# Antibody Fv variants against a Bacteroidota DUF814 domain-containing protein

Target sequence: MKQPNNTRKEKEVFPFKKFIFKEYEIWVGKNAQNNDLLTQKFAHKNDLWLHAKGVSGSHTIIKHKSGKEFTNEIITVAAQIAAYYSKHKGNALAPVSYVLKKYVRKPKGATAGSVVLEREEVLLVQPKLP

Starting heavy and light chains, each numbered sequentially: VH: EVQLVESGGGLVQPGGSLRLSCAASGFTISKYLIHWVRQAPGKGLEWIGEIHSEFSFKNVHEKFKDRFTISVDKAKNSAYLQMNSLRAEDTAVYYCTRRSLGPPGKPTSYVWGQGTLVTVSS VL: DIQLTQSPSSLSASVGDRVTITCRASESLSGVMKHALQWYQQKPGKAPKLLIYAASSLQSGVPSRFSGSGSGTDFTLTISSLQPEDFATYYCQQRLFPSTFGQGTKLEIK

The predicted pose of the binder on its target:
């Protein structure tokens, strides 16, 4: 009698948290090493990079789509997600930094998840998920 | 009625220190992003740094961060620029200005002080 | 730092003239980043006054003869009909950290 063989082919696991909002994809790192993977290996120069300012938290990326602008709405939603996955989560409002990924640099020897922003804008949002 | 007033400028010798004040009236200074900007005589504007004390963040341009420190005293509703190791090239009118944080495309800087003159001379 | 280079450095014009001042950024301010571009007027002995924000939006209380346009590396401030009170120096600014200003354009009224 054969033993039950429940060998499903393991699905390729998408390495980040993923949100879809009005045809935009938002990718979120899960930990410091995963933030490095997201920002350094997967994000492209024209993606929008977001992170809660002044505290630890996930890196958040809005994937660029050719011919489409980042709207105020998608930036706000992504900033709310970045604030939710940060030490600001419990605050009524949280500051979130955002810039194009091309302005995000990892210095040689920096610890996992640490970056330097060569440029920066900041907005205030309520930490929340869509 | 919304106002920023800088004070504390004057003559100081090279290597000296000076603290500038930026007093706010008509609003709570800790709720806004406060910038310091300077203008050497006959020259253009140069950004120094910014502080938002409610959210405990500040940015200072790399060229100044070893010598200049920005702070806020909420009780006095004032921002400060502490300047150390002053040099002749630090001679300028120093301004503070207010900006709110908001969505992209919103106005950001619309309240300026009148400035205070710092002269660094032997 | 993003360098902003204004042209011309100075000009003279008559009341009623159309005046255009340009600001060129050393790096592209594309997409949402163009909202960082602002224009100021500064009169002698006074603090700067914001004219244009987000590259092209007119600040409240500023006369409609002022307009801004541009994207990428090239931005302009236009005064459609110069008035005597427009004698001033004009600065562009980009507000991304670290913020920078153009070197200024001095406008003299003939």
């Amino acid at each position: 009698m054969k033993q039950p063989n429940n060998t499903r082919k393991e699905k390729e696991v998408f390495p980040f948290k993923k949100f879809i909002f009005k045809e935009y994809e938002i990718w979120v790192g899960k930990n410091a090493q995963n933030n490095d993977l997201l920002t350094q290996k997967f994000a492209h120069k024209n993606d929008l990079w977001l992170h809660a300012k002044g505290v630890s938290g996930s890196h958040t990326i809005i994937k660029h789509k050719s011919g489409k602008e980042f709207t105020n709405e998608i930036i706000t939603v992504a900033a709310q997600i970045a604030a939710y996955y940060s030490k600001h989560k419990g605050n009524a409002l949280a500051p979130v930094s955002y810039v194009l990924k091309k302005y995000v640099r990892k210095p040689k020897g920096a610890t996992a998840g640490s970056v330097v922003l060569e440029r920066e804008e900041v907005l205030l949002v309520q930490p929340k998920l869509p | 009625e919304v106002q920023l007033v800088e004070s504390g400028g004057g003559l100081v010798q090279p290597g000296g220190s000076l603290r500038l004040s930026c007093a706010a009236s008509g609003f709570t200074i800790s709720k806004y992003l406060i910038h310091w900007v300077r203008q050497a005589p006959g020259k253009g504007l140069e950004w120094i740094g910014e502080i938002h004390s409610e959210f405990s963040f500040k940015n200072v341009h790399e060229k100044f961060k070893d010598r200049f420190t920005i702070s806020v005293d909420k009780a006095k509703n004032s921002a400060y620029l502490q300047m150390n190791s002053l040099r002749a090239e630090d001679t300028a009118v120093y301004y503070c200005t207010r900006r709110s944080l908001g969505p992209p495309g919103k106005p950001t800087s619309y309240v300026w002080g009148q400035g205070t003159l710092v002269t660094v001379s032997s | 730092d993003i360098q902003l280079t204004q042209s011309p450095s100075s000009l003279s014009a008559s009341v009623g003239d159309r005046v255009t001042i340009t600001c060129r950024a050393s790096e592209s301010l594309s997409g949402v980043m163009k909202h960082a571009l602002q224009w100021y007027q500064q009169k002698p002995g006074k603090a700067p006054k914001l004219l244009i924000y987000a590259a092209s939006s007119l600040q409240s209380g500023v006369p409609s003869r002022f307009s801004g346009s541009g994207s990428g590396t090239d931005f302009t401030l236009t005064i459609s009909s110069l008035q005597p009170e427009d004698f001033a120096t004009y600065y562009c600014q980009q507000r991304l950290f670290p913020s920078t200003f153009g070197q200024g354009t001095k406008l003299e009224i003939k």

All structures and outcomes described here are model predictions, and none has been measured experimentally.

## Heavy-chain loops and light CDR1

The first variant pairs heavy Phe55Asn with heavy Arg99Ile. In the starting design, the initial incumbent, Phe55 rests against target Leu93, Pro95 and Leu124, while Arg99 forms a salt bridge with target Glu121. Set against the incumbent, the variant is predicted to be a much weaker binder. It cannot be placed reliably on the target. Losing both a hydrophobic contact and a charge pair may explain this, but the effects cannot be separated.

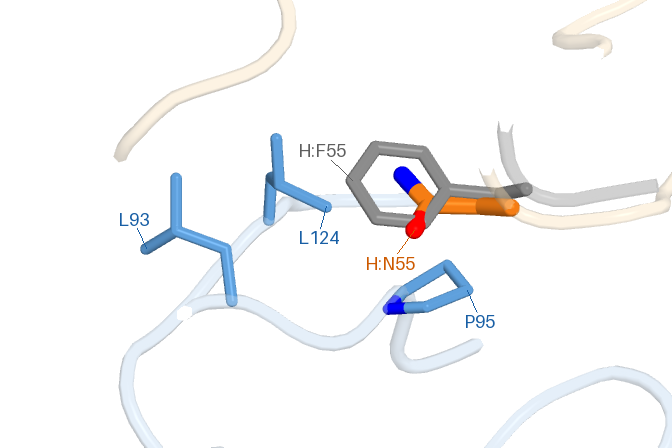
Heavy Phe55Asn beside target Leu93, Pro95 and Leu124, with the old side chain gray, the new one orange and target residues blue. Throughout, dashed lines are the polar contacts of just the one model drawn; some don't hold up in repeat predictions, and the text doesn't count them.

Heavy Ser56Asn and Pro104Phe replace a serine without stable contacts and a proline that lies against target Tyr98 and hydrogen-bonds to target Asn72 through its backbone. Bearing these substitutions, the Fv is expected to bind with about unchanged strength, and the incumbent stays. Asn56 remains unengaged, while Phe104 meets target Asn72, Ile75 and Leu123. The added packing may offset the loss of the heavy Arg99 salt bridge.

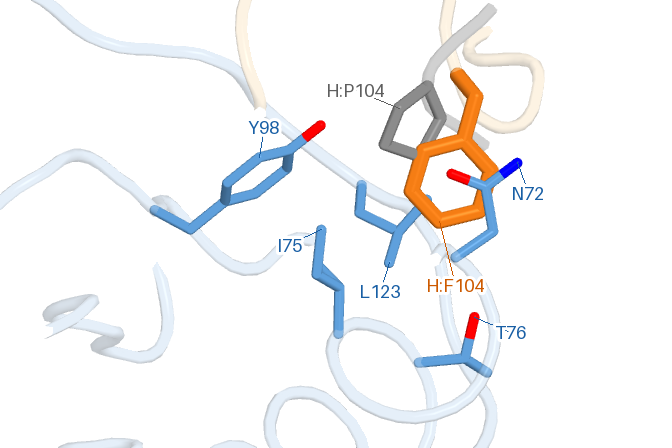
Heavy Pro104Phe with target Asn72, Ile75, Thr76, Tyr98 and Leu123.

Light Ser28Phe and His35Asn alter CDR1, where Ser28 grazes target Lys102 and Tyr103 and His35 has no lasting contact. The variant is predicted to leave the Fv far better able to bind, and it becomes the incumbent. Phe28 only brushes target Lys102, but Asn35 hydrogen-bonds to target Asn72. A backbone hydrogen bond also appears between heavy Gly102 and target Leu124. These bonds plausibly outweigh the packing lost by light Met33 and heavy Phe55, although neither substitution can be credited alone.

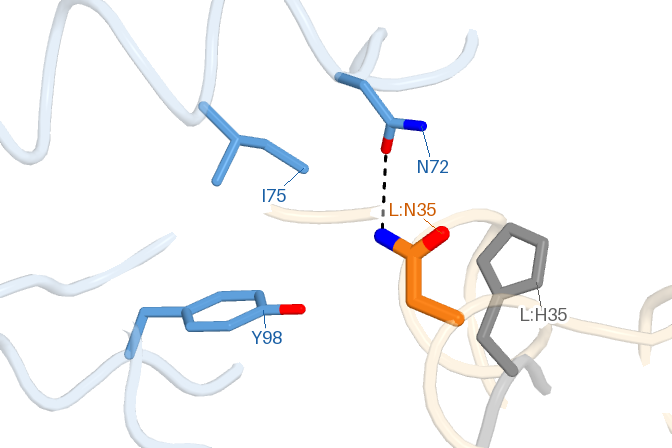
Light His35Asn with target Asn72, Ile75 and Tyr98.

## Heavy-chain contacts around target Leu124

Heavy Ser53Asp changes a residue with no consistent contact, and heavy Gly102Val replaces the glycine bonded to the backbone of target Leu124. Following these substitutions, the modelled complex shows impaired binding. Asp53 finds no partner, and Val102 loses the bond and merely skims target Leu123. A branched side chain may hinder the close backbone approach that glycine allows. Heavy Glu50 also comes near target Glu120, a potentially repulsive pairing.

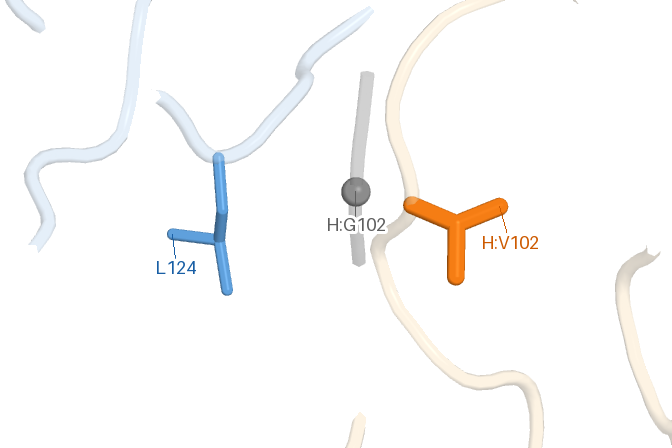
Heavy Gly102Val beside target Leu124.

Heavy Phe55Val shortens the side chain covering target Pro95 and Leu124, and light Pro98Gln replaces a proline in marginal contact with target Glu118 and Arg119. Here the pair sharply lowers predicted binding. No dependable arrangement of the complex emerges. Valine may be too short for this hydrophobic patch, or light CDR3 may need the rigidity of proline.

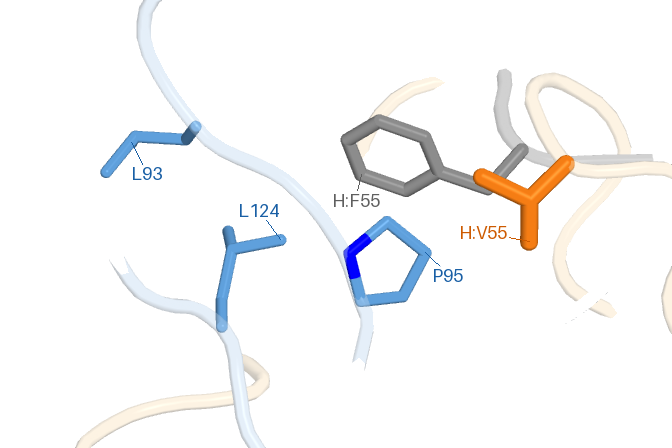
Heavy Phe55Val with target Leu93, Pro95 and Leu124.

Heavy Phe55Leu and Gly102Asn again alter the packing on target Pro95 and Leu124 and the backbone bond to Leu124. Compared with the incumbent, this variant is a far weaker binder in the model. Leu55 keeps the phenylalanine's contacts, whereas Asn102 forfeits the bond and heavy Leu101 leaves target Leu124. Position 102 is therefore the likelier cause, as the valine result also suggests.

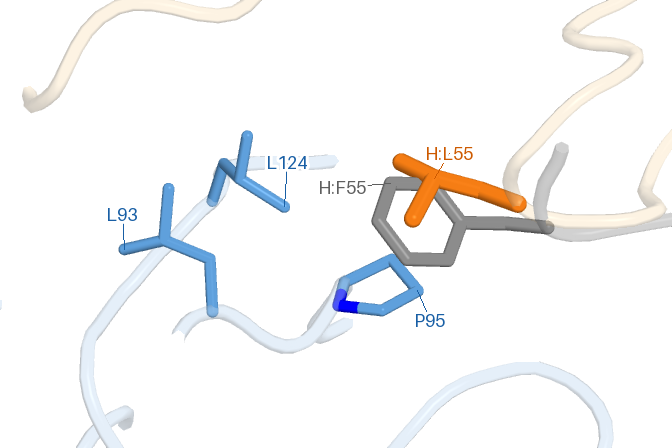
Heavy Phe55Leu with target Leu93, Pro95 and Leu124.

Heavy Arg99Ile and Leu101Ile replace the arginine paired with target Glu121 and the leucine lying on target Val122 and Leu124. With both isoleucines, the Fv is expected to bind less strongly. Ile99 has no stable partner, and Ile101 retains only target Leu124. Isoleucine cannot complement the glutamate's charge, and its branching near the backbone may suit position 101 less well. The incumbent is unchanged.

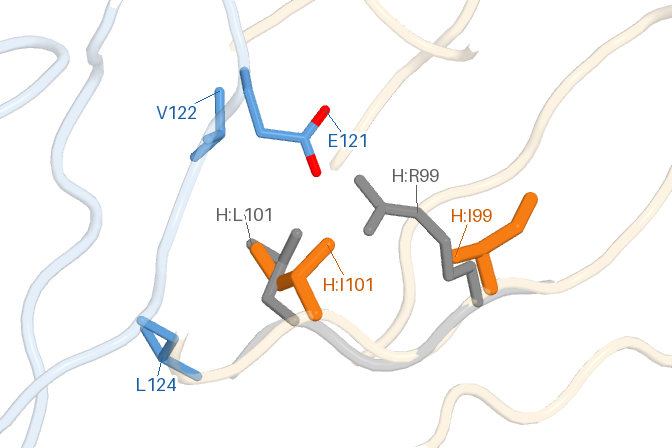
Heavy Leu101Ile and Arg99Ile with target Glu121, Val122 and Leu124.

## Light-chain loops and heavy position 55

Light Ser30Asp and Leu96Gln affect a serine at the edge of target Phe70 and Leu100 and a leucine against target Glu120 and Glu121. The variant is predicted to leave the Fv much less able to bind. Asp30 presses on target Leu100, Gln96 keeps the leucine's partners, and the heavy Gly102 backbone bond disappears. That loss, or the cost of placing a charge against a hydrophobic side chain, may outweigh small gains at heavy Phe55 and Pro104.

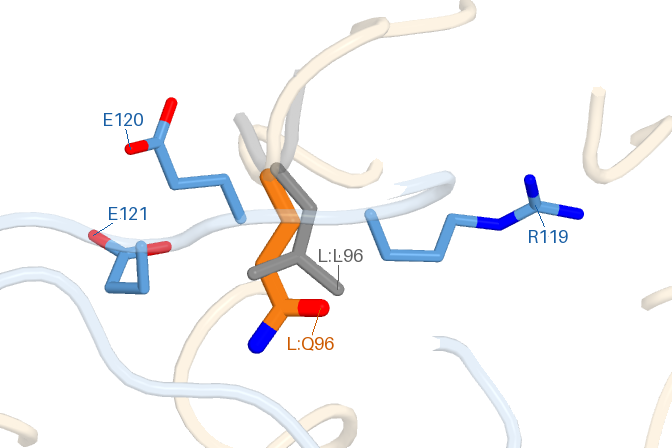
Light Leu96Gln with target Arg119, Glu120 and Glu121.

Heavy Phe55Leu, at the contact with target Pro95 and Leu124, is next combined with light Gly31Ile, at a glycine that scarcely reaches target Glu69. Following these substitutions, the complex shows improved predicted binding, and the variant becomes the incumbent. Ile31 nestles against target Phe70, Thr71 and Ile75, and light Phe28 gains a backbone hydrogen bond to target Lys102. Leu55 retains only target Pro95, and heavy Asn59 loses its bond to target Glu120. Burial of the isoleucine is the likeliest source of the gain, with Leu55 perhaps simply tolerated.

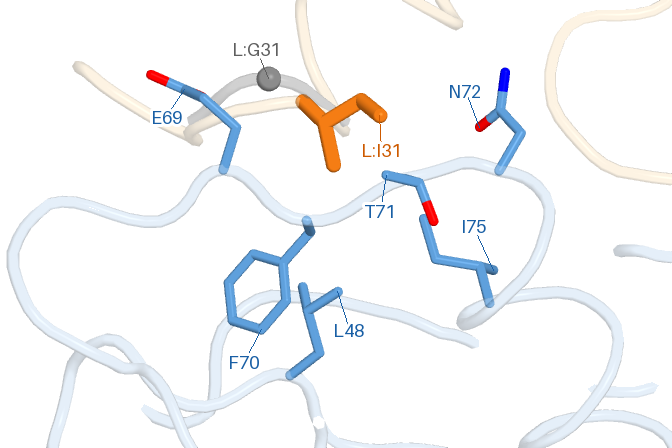
Light Gly31Ile with target Leu48, Glu69, Phe70, Thr71, Asn72 and Ile75.

Light Phe28Ser and Ile31Gly restore the starting residues at the backbone bond to target Lys102 and the contact with target Phe70, Thr71 and Ile75. Here the reversions greatly lower computed binding. Ser28 and Gly31 only graze target Tyr103 and Glu69, respectively. Light Leu29, Ser30 and Val32 lose their previous partners, though Val32 shifts onto target Phe70 and Ile75. One or both larger residues apparently help seat the whole loop.

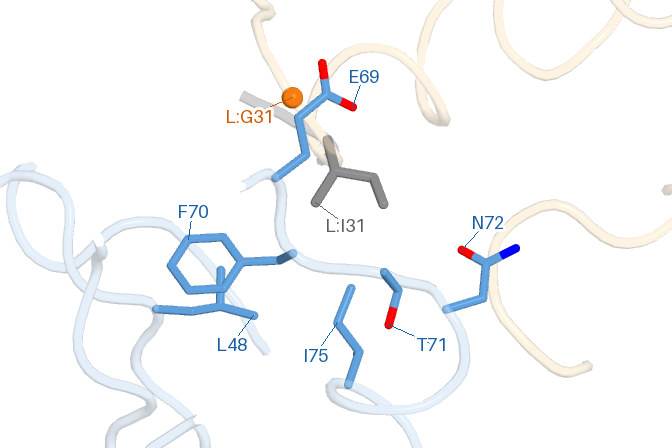
Light Ile31Gly with target Leu48, Glu69, Phe70, Thr71, Asn72 and Ile75.

Light Ser30Thr and Val32Pro replace residues resting on target Leu100 and Tyr98, respectively. Relative to the incumbent, the variant is predicted to be a weaker binder. Thr30 keeps its partner, and Pro32 reaches target Leu48, Tyr98 and Leu100. However, light Phe28 loses its bond, light Leu29 leaves target Tyr103, and light Ile31 trades target Thr71 for Glu69. Proline's constrained backbone may reshape the loop at its neighbors' expense.

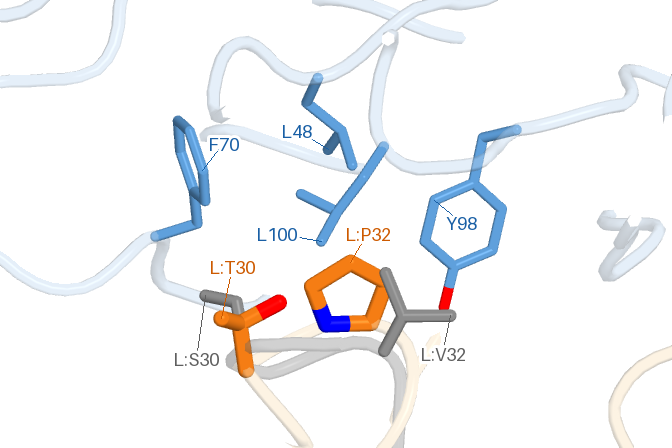
Light Val32Pro and Ser30Thr with target Leu48, Phe70, Tyr98 and Leu100.

Light Phe28Ser and Asn35His revert the residue bonded to target Lys102 and the asparagine that now hydrogen-bonds to target Asn72 and Tyr98. Bearing these substitutions, the Fv is expected to bind far less strongly. Ser28 disengages, His35 just reaches target Asn72, and the heavy Gly102 bond is lost. Histidine may fit this polar site less well than the smaller amide, but Phe28Ser, common to both reversion variants, could also be responsible.

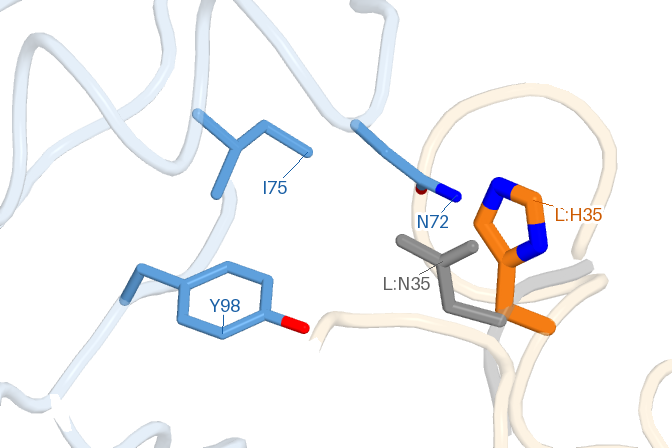
Light Asn35His with target Asn72, Ile75 and Tyr98.

## Contacts around target Lys53, Asn72 and Glu120

Light Asn35Met replaces the partner of target Asn72 and Tyr98, while light Phe97Arg alters a residue bonded backbone to backbone with target Glu120. In the model, the variant leaves the Fv far less able to bind. Met35 lies against target Ile75 without the asparagine's hydrogen bonds. Arg97 keeps the backbone bond and adds a salt bridge to target Glu120, but approaches the positive target Lys53. Repulsion and lost hydrogen bonds, including that of heavy Gly102, probably outweigh the new charge pair.

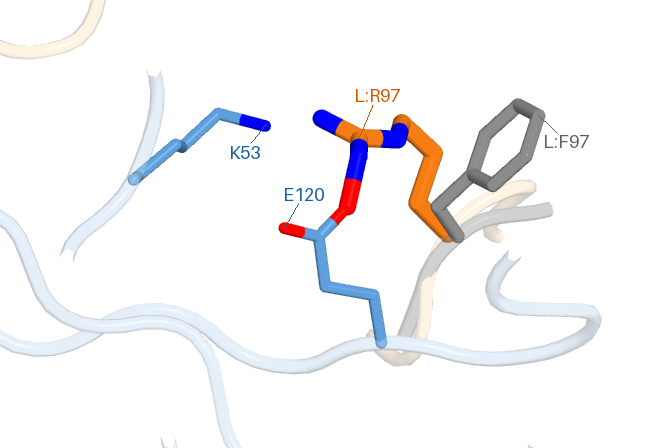
Light Phe97Arg with target Lys53 and Glu120.

Heavy Phe57Tyr adds a hydroxyl to the ring against target Lys53 and Val122, and heavy Pro104Ile replaces the proline now touching target Asn72, Ile75 and Leu123. Following these substitutions, the predicted complex shows severely impaired binding. Both positions keep their partners, and Ile104 adds target Tyr98. The heavy Arg99 salt bridge is lost, but that also occurred in the roughly neutral Pro104Phe variant, so the contacts do not explain so large a decline.

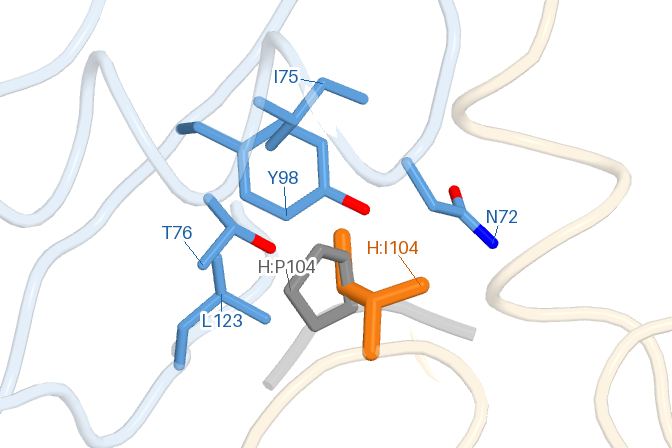
Heavy Pro104Ile with target Asn72, Ile75, Thr76, Tyr98 and Leu123.

Light Asn35Ser and Phe97Asp again change the residues bonded to target Asn72 and Tyr98 and to the backbone of target Glu120. Here the substitutions lower predicted binding steeply, and the incumbent stays. The model cannot settle on a trustworthy complex. Serine may be too short to replace the asparagine's bonds, and aspartate could be repelled by target Glu120.

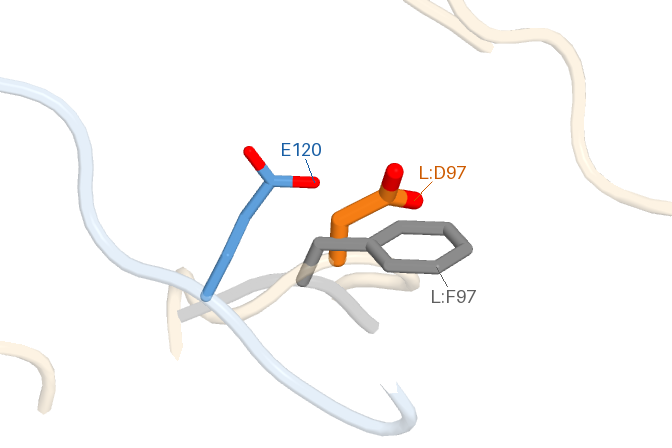
Light Phe97Asp beside target Glu120.

## The interface as a whole

The best design carries heavy Phe55Leu and light Ser28Phe, Gly31Ile and His35Asn. It is predicted to bind far better than the starting design, through a confidently modelled interface.

Final sequences: VH: EVQLVESGGGLVQPGGSLRLSCAASGFTISKYLIHWVRQAPGKGLEWIGEIHSELSFKNVHEKFKDRFTISVDKAKNSAYLQMNSLRAEDTAVYYCTRRSLGPPGKPTSYVWGQGTLVTVSS VL: DIQLTQSPSSLSASVGDRVTITCRASEFLSIVMKNALQWYQQKPGKAPKLLIYAASSLQSGVPSRFSGSGSGTDFTLTISSLQPEDFATYYCQQRLFPSTFGQGTKLEIK

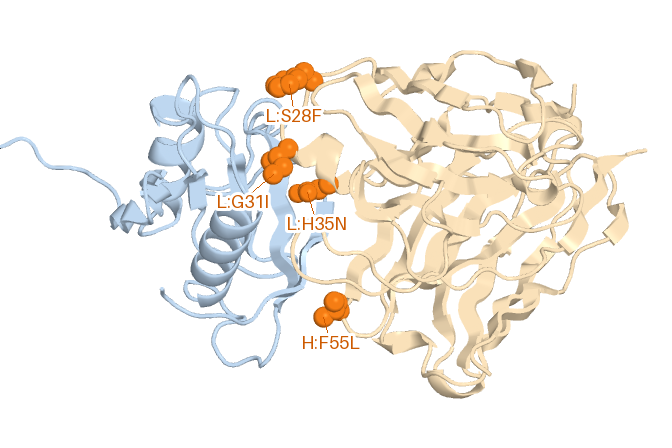
The final complex, with the target pale blue, the Fv pale orange and side chains that differ from the start as orange spheres.

Because every variant changes a pair of residues, single-position preferences remain inferences. In light CDR1, the predictions favor a hydrophobic side chain at position 31 against target Phe70, Thr71 and Ile75. They also favor asparagine at 35, bonding to target Asn72 and Tyr98, and phenylalanine at 28, whose backbone bonds to target Lys102.

Along target residues 120 to 124, they favor glycine at heavy 102 for backbone pairing with Leu124, leucine at heavy 101 for packing, and arginine at heavy 99 opposite Glu121. Light Arg95 also pairs with that glutamate, while light Leu96 and Phe97 supply packing and a backbone bond, respectively. Heavy 55 appears to suit leucine or phenylalanine over target Pro95.

The predictions argue against enlarging heavy Gly102, shrinking heavy 55 to asparagine or valine, and placing either charge at light 97, near both target Lys53 and Glu120. Extra local packing, as with proline at light 32, is not favored when it comes with the loss of neighboring hydrogen bonds and contacts.